# Fitting an antibody Fv to a bacterial DUF1844 protein

The surface covered here, on a bacterial DUF1844 domain-containing protein, has two parts: a helical face with small hydrophobic residues flanked by charged ones, and a loop rich in valine and serine.

Target: MLASAEEVGVSARPEISFNALVVSLATSAAVHLGDVVDSSSGKRQSPNIEAAGHMLDLLVVLADKTKGNLTPGEEVFLTRVLKELRMRYAEACNSGGSATP

Starting Fv: VH: EVQLVESGAEVKKPGASVKVSCKASGYVFVLFPIHWVRQAPGQRLEWMGWIGPIDDKTKYSQKFQDRVTITRDTSASTAYMELSSLRSEDTAIYYCARAGNPYGAYYYGGLGSFIDYWGQGTLVTVSS VL: QSALTQPASVSGSPGQSITISCTGTSSDVRNLNYVSWFQQHPGKAPKLMLYDVSKRLSGVSSRFSGSKSGNTASLTISGLQAEDEADYYCSSPLSDGKYVFGGGTKLTVL

Predicted structure:
């Protein structure tokens, strides 16, 4: 590690949880959709639909592989994240002029 | 494009409560914290609190913790700030603002926790 | 309480450089490693200019730069222009997960 949690502006160590894993992966998709300023460049990326779809597919695999093994809170959160990501992905696809993916 | 659109101006009497809404669009709302910040006329920015993506965890300024409640409805992409027991010194513009989250470091060197988008502000006037 | 301290006002003439300071006193402000700077014109919401001390948001003029030394973060505006007249705020996350703004600095362009 080149930097500690204190150097990057978080408390000692952020808790690692299933929901934090979901947020980490889903945020990568949001970056590809242009929802977030890229911290290193200071610039919002142009949407990369293929990469965003790829990250969404990884979350779907995660959902499938954890089915029946999530707490109720974890299941609700993952379901909500997937729903919002799918809606944003569909919006991004339609802005590109495609009728269907 | 990210947009945060707040509810309209409010006029309240001392002792009442106010609830300001902040409707978000153009990003995956559930993933990012929302801050609430106020500014009395001619005065400085004053941080009130935030609500985060993990289990709707909240943090409040010590000054406001007994009177403020921040919530969100992710199905409506809307955050709320409720301030109770209003006083005349609570007259201010109330802003919502989005920030990055600390958990997104994996693919692009980290999300900063910095506030990057602001709502237009909601004027709340507290007068007799 | 842990605060970020800014001068109340600074002034400069067109074409000059000015510096606005933001002083924190402890590790409560994360050693000023995560300072952001906001510009606010009258009647408008604040606008993010810099983050993580010195990183410039895309679209922000290179006339705006940031640094830190010791317990002080600094915003420097070179080639001062009339439209730079505004209020400027620094901010930082706190070690307990809360957040703070500095008191703000009114920049007057003479």
């Amino acid at each position: 590690m080149l930097a500690s949690a204190e150097e990057v502006g978080v408390s000692a160590r952020p808790e690692i949880s299933f929901n934090a894993l979901v947020v980490s992966l889903a945020t990568s998709a949001a970056v590809h959709l242009g929802d977030v300023v890229d911290s290193s460049s200071g610039k919002r990326q142009s949407p990369n639909i293929e990469a965003a779809g790829h990250m969404l597919d990884l979350l779907v695999v995660l959902a499938d592989k954890t089915k029946g093994n999530l707490t109720p809170g974890e299941e609700v959160f993952l379901t909500r994240v997937l729903k919002e990501l799918r809606m944003r992905y569909a919006e991004a696809c339609n802005s590109g002029g495609s009728a269907t993916p | 494009e990210v947009q945060l659109v707040e509810s309209g101006a409010e006029v309240k009497k001392p002792g009442a409560s106010v609830k300001v809404s902040c409707k978000a669009s153009g990003y995956v709302f559930v993933l990012f914290p929302i801050h609430w910040v106020r500014q009395a006329p001619g005065q400085r920015l004053e941080w009130m609190g935030w609500i985060g993506p993990i289990d709707d965890k909240t943090k409040y300024s010590q000054k406001f913790q007994d009177r403020v409640t921040i919530t969100r409805d992710t199905s409506a992409s809307t955050a709320y700030m409720e301030l109770s027991s209003l006083r005349s010194e609570d007259t201010a513009i109330y802003y919502c603002a989005r920030a990055g989250n600390p958990y997104g470091a994996y693919y692009y060197g980290g999300l900063g926790s910095f506030i990057d988008y602001w709502g237009q502000g909601t004027l709340v006037t507290v007068s007799s | 309480q842990s605060a970020l301290t800014q001068p109340a006002s600074v002034s400069g003439s067109p074409g000059q450089s000015i510096t606005i300071s933001c002083t924190g006193t402890s590790s409560d402000v994360r050693n000023l490693n995560y300072v952001s700077w906001f510009q606010q014109h009258p009647g408008k919401a604040p606008k993010l200019m810099l983050y993580d001390v010195s990183k410039r948001l895309s679209g922000v003029s290179s006339r705006f730069s940031g640094s830190k030394s010791g317990n002080t973060a600094s915003l420097t505006i070179s080639g001062l222009q009339a439209e730079d007249e505004a209020d400027y705020y620094c901010s930082s996350p706190l070690s307990d997960g809360k957040y703070v703004f500095g008191g703000g600095t009114k920049l007057t362009v003479l």

Interface scores from predicted structures underlie every verdict on binding, so structures and outcomes alike are computed, not measured. H: and L: mark the binder's heavy and light chains, numbered sequentially rather than by an antibody scheme; unprefixed residues belong to the target. Each candidate is compared with the reference, the best design so far.

## H:L31->F, L:Y51->H, L:S58->H

H:L31, in CDR-H1, rests against V23 and A26. Framework residue L:Y51 hydrogen-bonds to the backbone of S39 and G42, while L:S58 pairs backbones with G42 and touches K43.

The candidate is a much poorer predicted binder. No reliable pose emerges, so disturbance at the helix cannot be separated from disturbance at the loop.

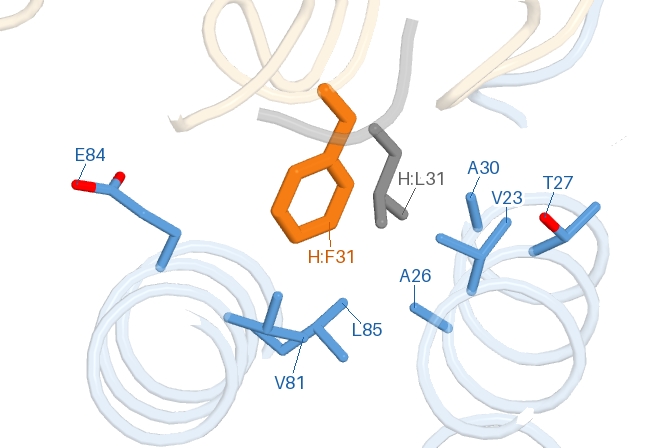
H:L31->F near target V23 and A26, with the old side chain gray, the new one orange and target residues blue. Dashes in these pictures mark polar contacts in a single prediction; the description keeps to bonds found in a majority of the models.

## H:L31->F, H:Y107->F, H:D116->E

The same replacement beside V23 and A26 comes with two in CDR-H3, where H:Y107 has no steady contact and H:D116 grazes V37.

These are predicted to destabilize the complex severely, again leaving the pose uncertain. The recurring phenylalanine may be too bulky against the helix.

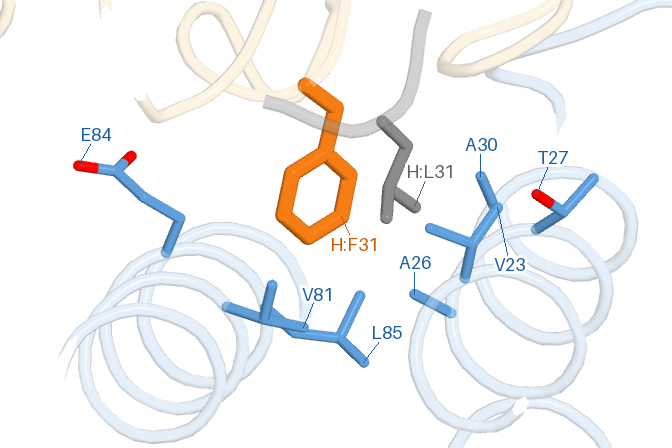
H:L31->F with target V23, A26, T27 and A30.

## H:V30->L, H:I54->W, H:G112->L

H:V30 contacts V81 and E84, H:I54 in CDR-H2 covers N19, A20 and V23, and H:G112 makes no lasting contact.

Enlarging all three is predicted to be highly damaging. Crowding is plausible, but there is no dependable pose to confirm it.

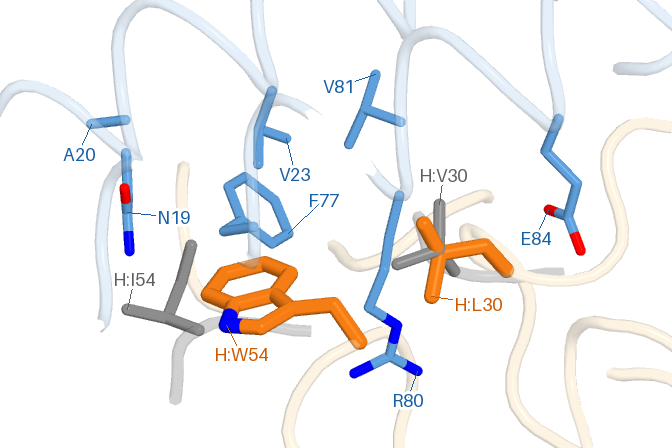
H:V30->L and H:I54->W near target V23, F77 and V81.

## H:Y106->F, H:Y107->W, L:R30->Y

Neither CDR-H3 tyrosine holds the target steadily, and L:R30 in CDR-L1 only brushes S11.

This is a poorer predicted binder. L:Y30 reaches V8 and G9, but the new heavy-chain rings find no partner and H:I54 loses N19. Peripheral packing apparently does not compensate.

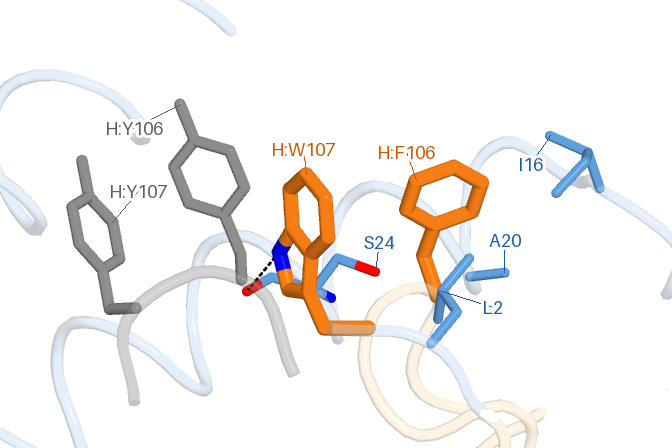
H:Y106->F and H:Y107->W near target I16, A20 and S24, with the old binder laid onto the new pose.

## H:Y27->L, H:Y106->N, L:Y34->H

H:Y27 lies against D35 and L:Y34 against V8; H:Y106 has no regular partner.

The replacements are predicted to destabilize the complex. L:H34 adds a hydrogen bond to V8's backbone, but H:L27 scarcely reaches D35. The pose shifts, separating H:D55 from N19 and bringing H:R98 near the like-charged R44, either of which could contribute.

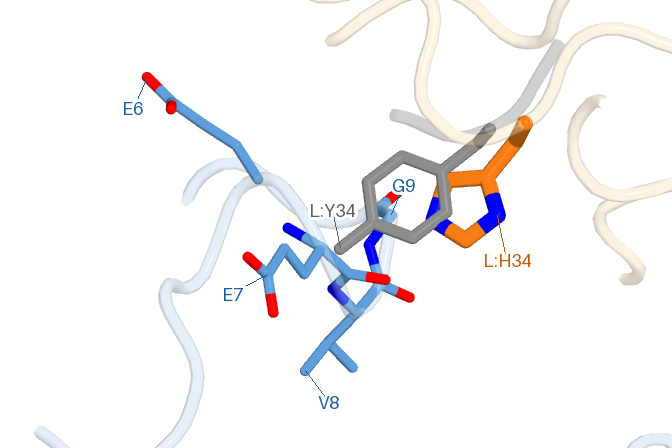
L:Y34->H beside target E7, V8 and G9.

## H:L31->K, H:L111->I, L:Y51->H

H:L31 contacts V23 and A26, L:Y51 holds S39 and G42, and H:L111 has no stable contact.

The combination is predicted to be very damaging and yields no trustworthy pose. Lysine would bring charge to a nonpolar patch, though the histidine could equally be responsible.

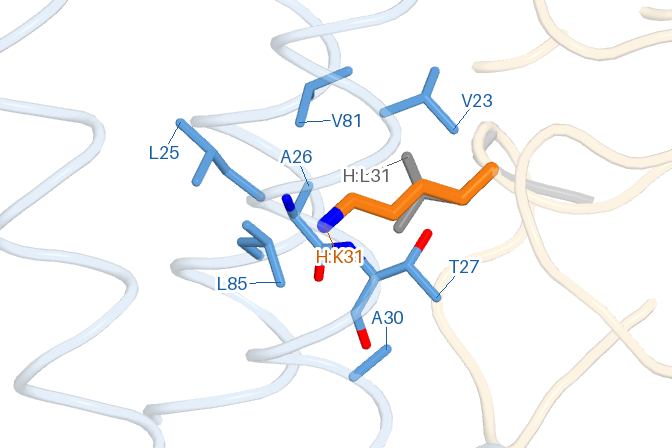
H:L31->K near target V23 and A26, with the variant laid onto the earlier design's pose.

## H:Y27->F, H:G100->D, L:S58->L

H:Y27 touches D35, H:G100 in CDR-H3 has no steady partner, and L:S58 meets G42 and K43.

The candidate is a better predicted binder, and all three replacements enter the reference. H:F27 and L:L58 preserve the old contacts. H:D100 nestles against V36 and V37, hydrogen-bonds to V37's backbone and forms a salt bridge with R44. The pose shifts, placing H:I54 on F77 and V81 while CDR-H1 gives up backbone bonds to E84. A fuller grip on the loop probably helps, although no replacement is tested alone.

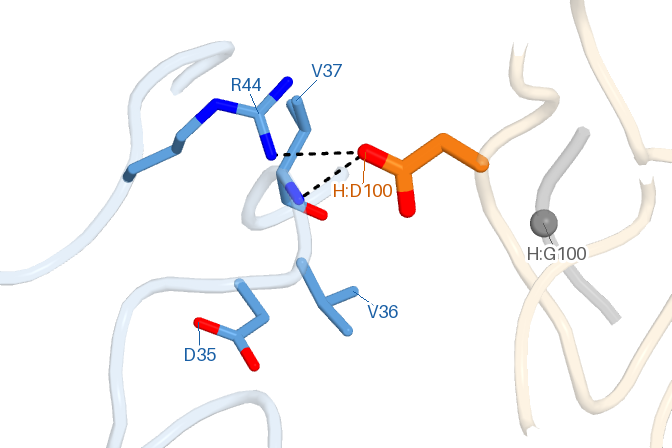
H:G100->D with target D35, V36, V37 and R44.

## H:D56->K, H:Y108->F, L:L58->W

In the new reference, H:D56 forms a salt bridge with R80, H:Y108 touches P14, and L:L58 meets G42 and K43.

The result is a poorer predicted binder. Both new aromatics retain their predecessors' contacts, whereas H:K56 puts positive charge beside R80. Turning attraction into repulsion is the likeliest cost.

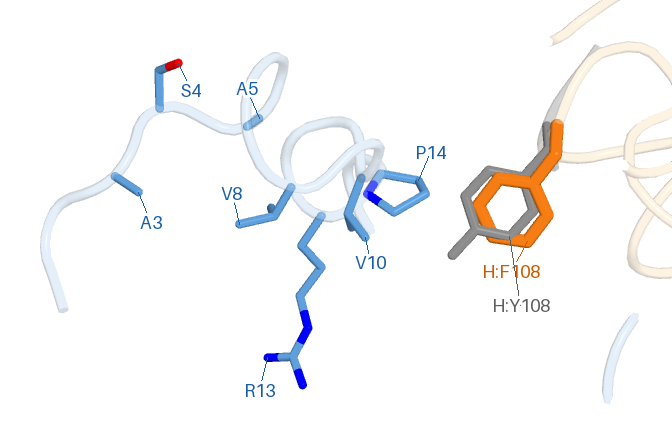
H:Y108->F near target V10, R13 and P14.

## H:V28->G, H:D100->N, H:L111->V

H:V28 packs against E84, L85 and R88 and bonds through its backbone to D35. H:D100 engages V36, V37 and R44; H:L111 skims V10.

This set is predicted to be damaging. Glycine keeps the backbone bond but loses the helix packing, asparagine keeps only V37, and H:V111 has no steady contact. Thinner packing at both main surfaces may explain the decline.

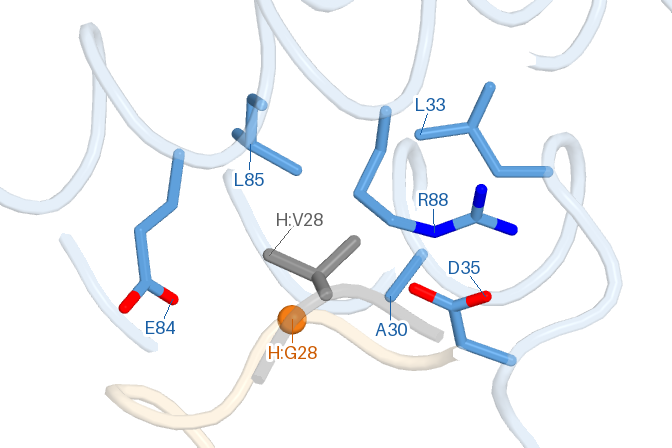
H:V28->G with target D35, E84, L85 and R88.

## H:V30->W, H:D56->Y, H:P102->H

H:V30 now sits against R80 and E84, H:D56 pairs with R80, and H:P102 fits against T27 and V36.

Introducing three aromatics is predicted to destabilize the complex greatly. No credible pose results; excess bulk and the lost negative charge are both possible causes.

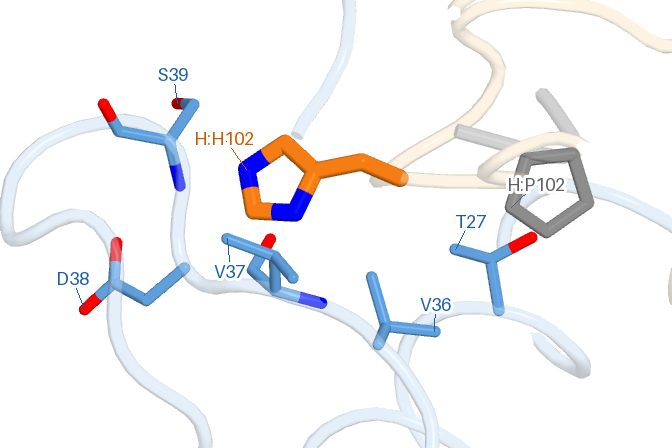
H:P102->H near target T27 and V36, with the variant laid onto the earlier design's pose.

## H:D55->N, H:Y103->W, L:Y34->W

H:D55 touches F77, H:Y103 lies over V23 and S24, and L:Y34 no longer holds the target.

Although conservative, these changes give a far poorer predicted binder. The pose is too uncertain for contacts to explain why.

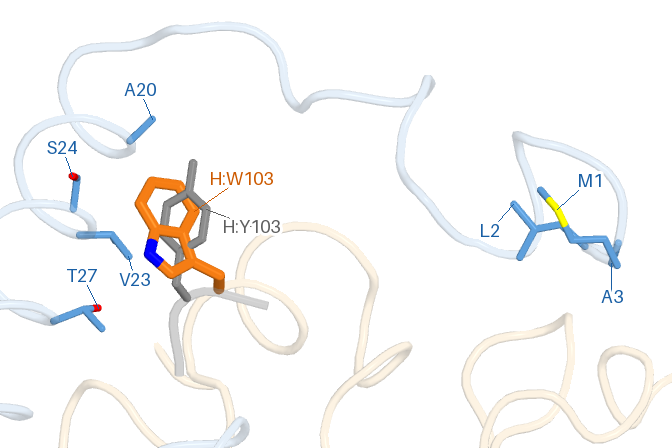
H:Y103->W near target A20, V23, S24 and T27.

## H:Y107->M, H:Y108->Q, L:L58->F

H:Y107 now contacts P14, I16 and A20, hydrogen-bonding to P14's backbone. H:Y108 also touches P14, and L:L58 meets G42 and K43.

Together they are predicted to be strongly advantageous, and all three are carried forward. H:M107 keeps only A20, H:Q108 lets go, and L:F58 retains the loop contacts. L:Y51 gains a bond to D38's backbone, and H:T74 packs against E84. Shedding two rings may let the Fv settle better, though the contacts explain the gain only partly. H:R98 moves away from R44, and the salt bridges from H:D100 and H:D116 to R44 vanish, so those appear dispensable.

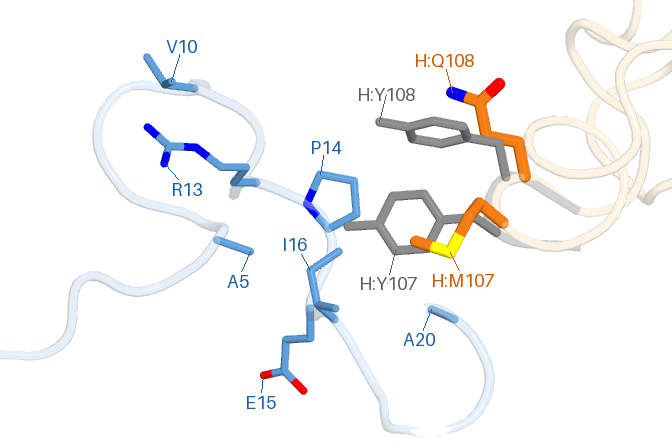
H:Y107->M and H:Y108->Q near target P14, I16 and A20.

## H:G26->Y, H:D56->E, H:D116->N

H:G26 bonds through its backbone to R88, H:D56 pairs with R80, and H:D116 lightly touches V37.

Predicted binding is much poorer. H:E56 keeps the salt bridge and H:N116 the glancing contact, but H:Y26 trades the R88 bond for packing on E91, and L:Y51 loses D38. Glycine may permit a backbone shape that tyrosine disfavors.

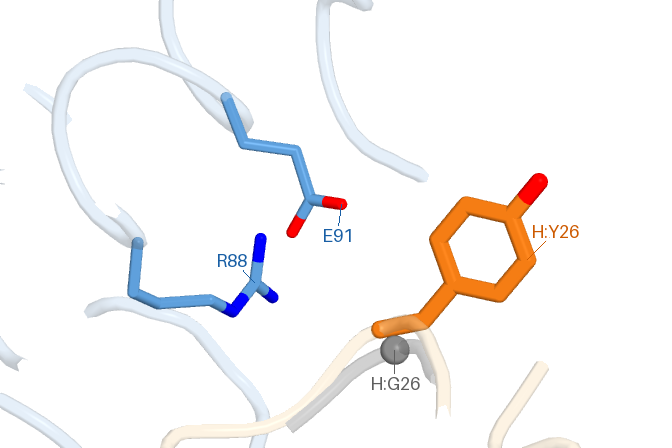
H:G26->Y with target R88 and E91.

## H:F32->I, H:I54->D, L:Y51->G

H:F32 covers D35 and V36, H:I54 covers F77 and V81, and L:Y51 bonds to the backbone of D38, S39 and G42.

The changes are predicted to destabilize the complex substantially. In a shifted pose, H:I32 hardly reaches V36, H:D54 abandons the hydrophobic patch, and L:G51 loses the loop. Several anchors go at once, which probably accounts for the large decline.

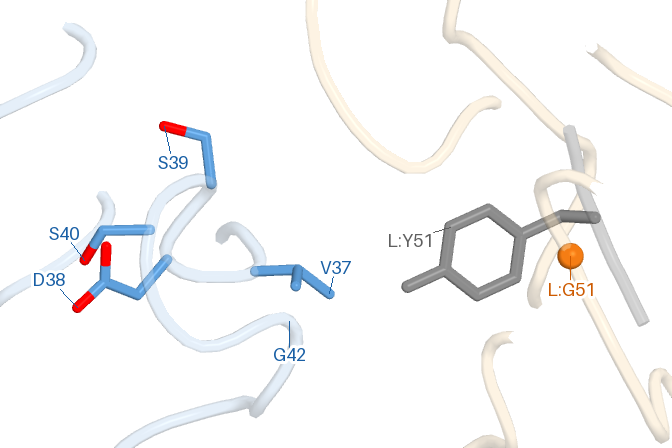
L:Y51->G beside target D38, S39 and G42.

## H:F27->Y, H:F32->W, L:Y51->F

H:F27 rests on D35, H:F32 on D35 and V36, and L:Y51 holds the loop backbone.

Despite staying aromatic throughout, the candidate is a far poorer predicted binder. The pose moves: H:Y27 only grazes D35 and R88, while H:W32 reaches T27, A30 and V36. L:F51 still packs against S39 and G42 but loses the hydrogen bonds, suggesting that the hydroxyl matters.

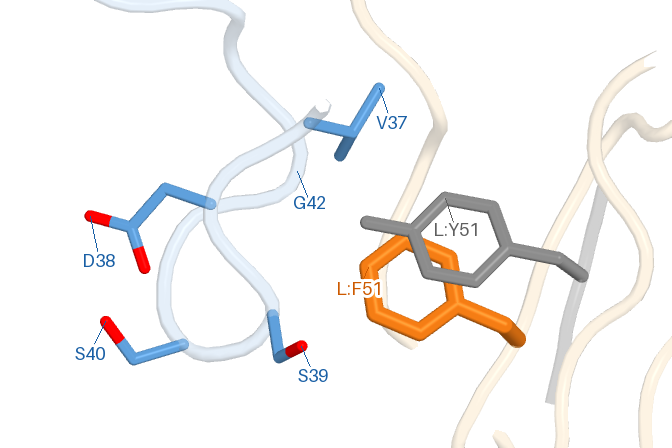
L:Y51->F with target D38, S39 and G42.

## H:V28->W, H:P102->A, L:Y51->T

H:V28 contacts D35, E84, L85 and R88; H:P102 contacts T27 and V36; L:Y51 grips D38, S39 and G42.

These replacements are predicted to be severely damaging. H:W28 spreads onto A26, A29 and A30 as the pose shifts, but loses D35 and R88. H:A102 and L:T51 make no steady contact, probably because they are too small. Threonine's hydroxyl apparently lacks the necessary reach.

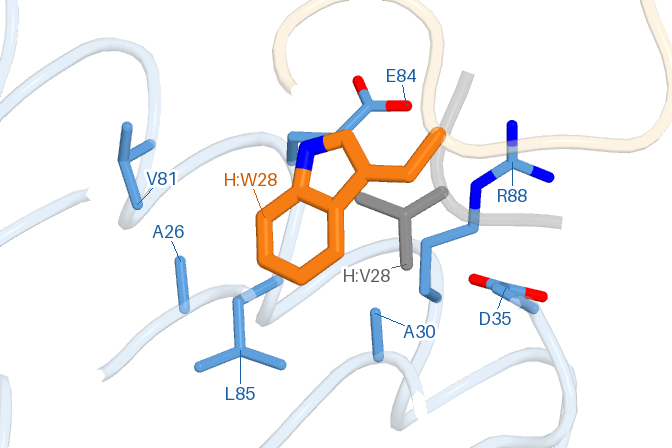
H:V28->W near target A26, A30, E84 and L85.

## What this target asks of a binder

The best design carries H:Y27->F, H:G100->D, H:Y107->M, H:Y108->Q and L:S58->F. It is a far better predicted binder than the start, with a confidently modelled interface.

Final Fv: VH: EVQLVESGAEVKKPGASVKVSCKASGFVFVLFPIHWVRQAPGQRLEWMGWIGPIDDKTKYSQKFQDRVTITRDTSASTAYMELSSLRSEDTAIYYCARADNPYGAYMQGGLGSFIDYWGQGTLVTVSS VL: QSALTQPASVSGSPGQSITISCTGTSSDVRNLNYVSWFQQHPGKAPKLMLYDVSKRLFGVSSRFSGSKSGNTASLTISGLQAEDEADYYCSSPLSDGKYVFGGGTKLTVL

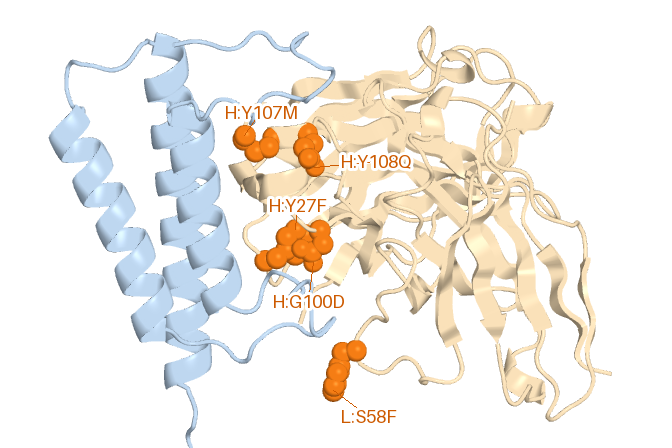
The final complex, with the target pale blue, the binder pale orange and side chains differing from the start as orange spheres.

Because replacements come in groups, preferences at single positions remain inferences. On the helices, the predictions favor medium-sized hydrophobic side chains: H:V28 and H:V30 around E84, H:L31 at A26, H:I54 at F77 and V81, and H:M107 at A20. H:Y103 and H:Y106 cover V23, H:P102 spans T27 and V36, and an acidic H:D56 complements R80.

On the loop, they favor backbone hydrogen bonds supported by packing: H:D100 at V37, H:R98 and H:V28 at D35, and L:Y51 along D38, S39 and G42. Phenylalanines at H:27, H:32 and L:58 supply packing around these bonds.

The predictions argue against positive charge beside R80, a bulky substitute for H:G26, and enlarging or stripping the side chains fitted to the helices. Every candidate replacing L:Y51 is a much poorer predicted binder, so its ring and hydroxyl both seem worth keeping.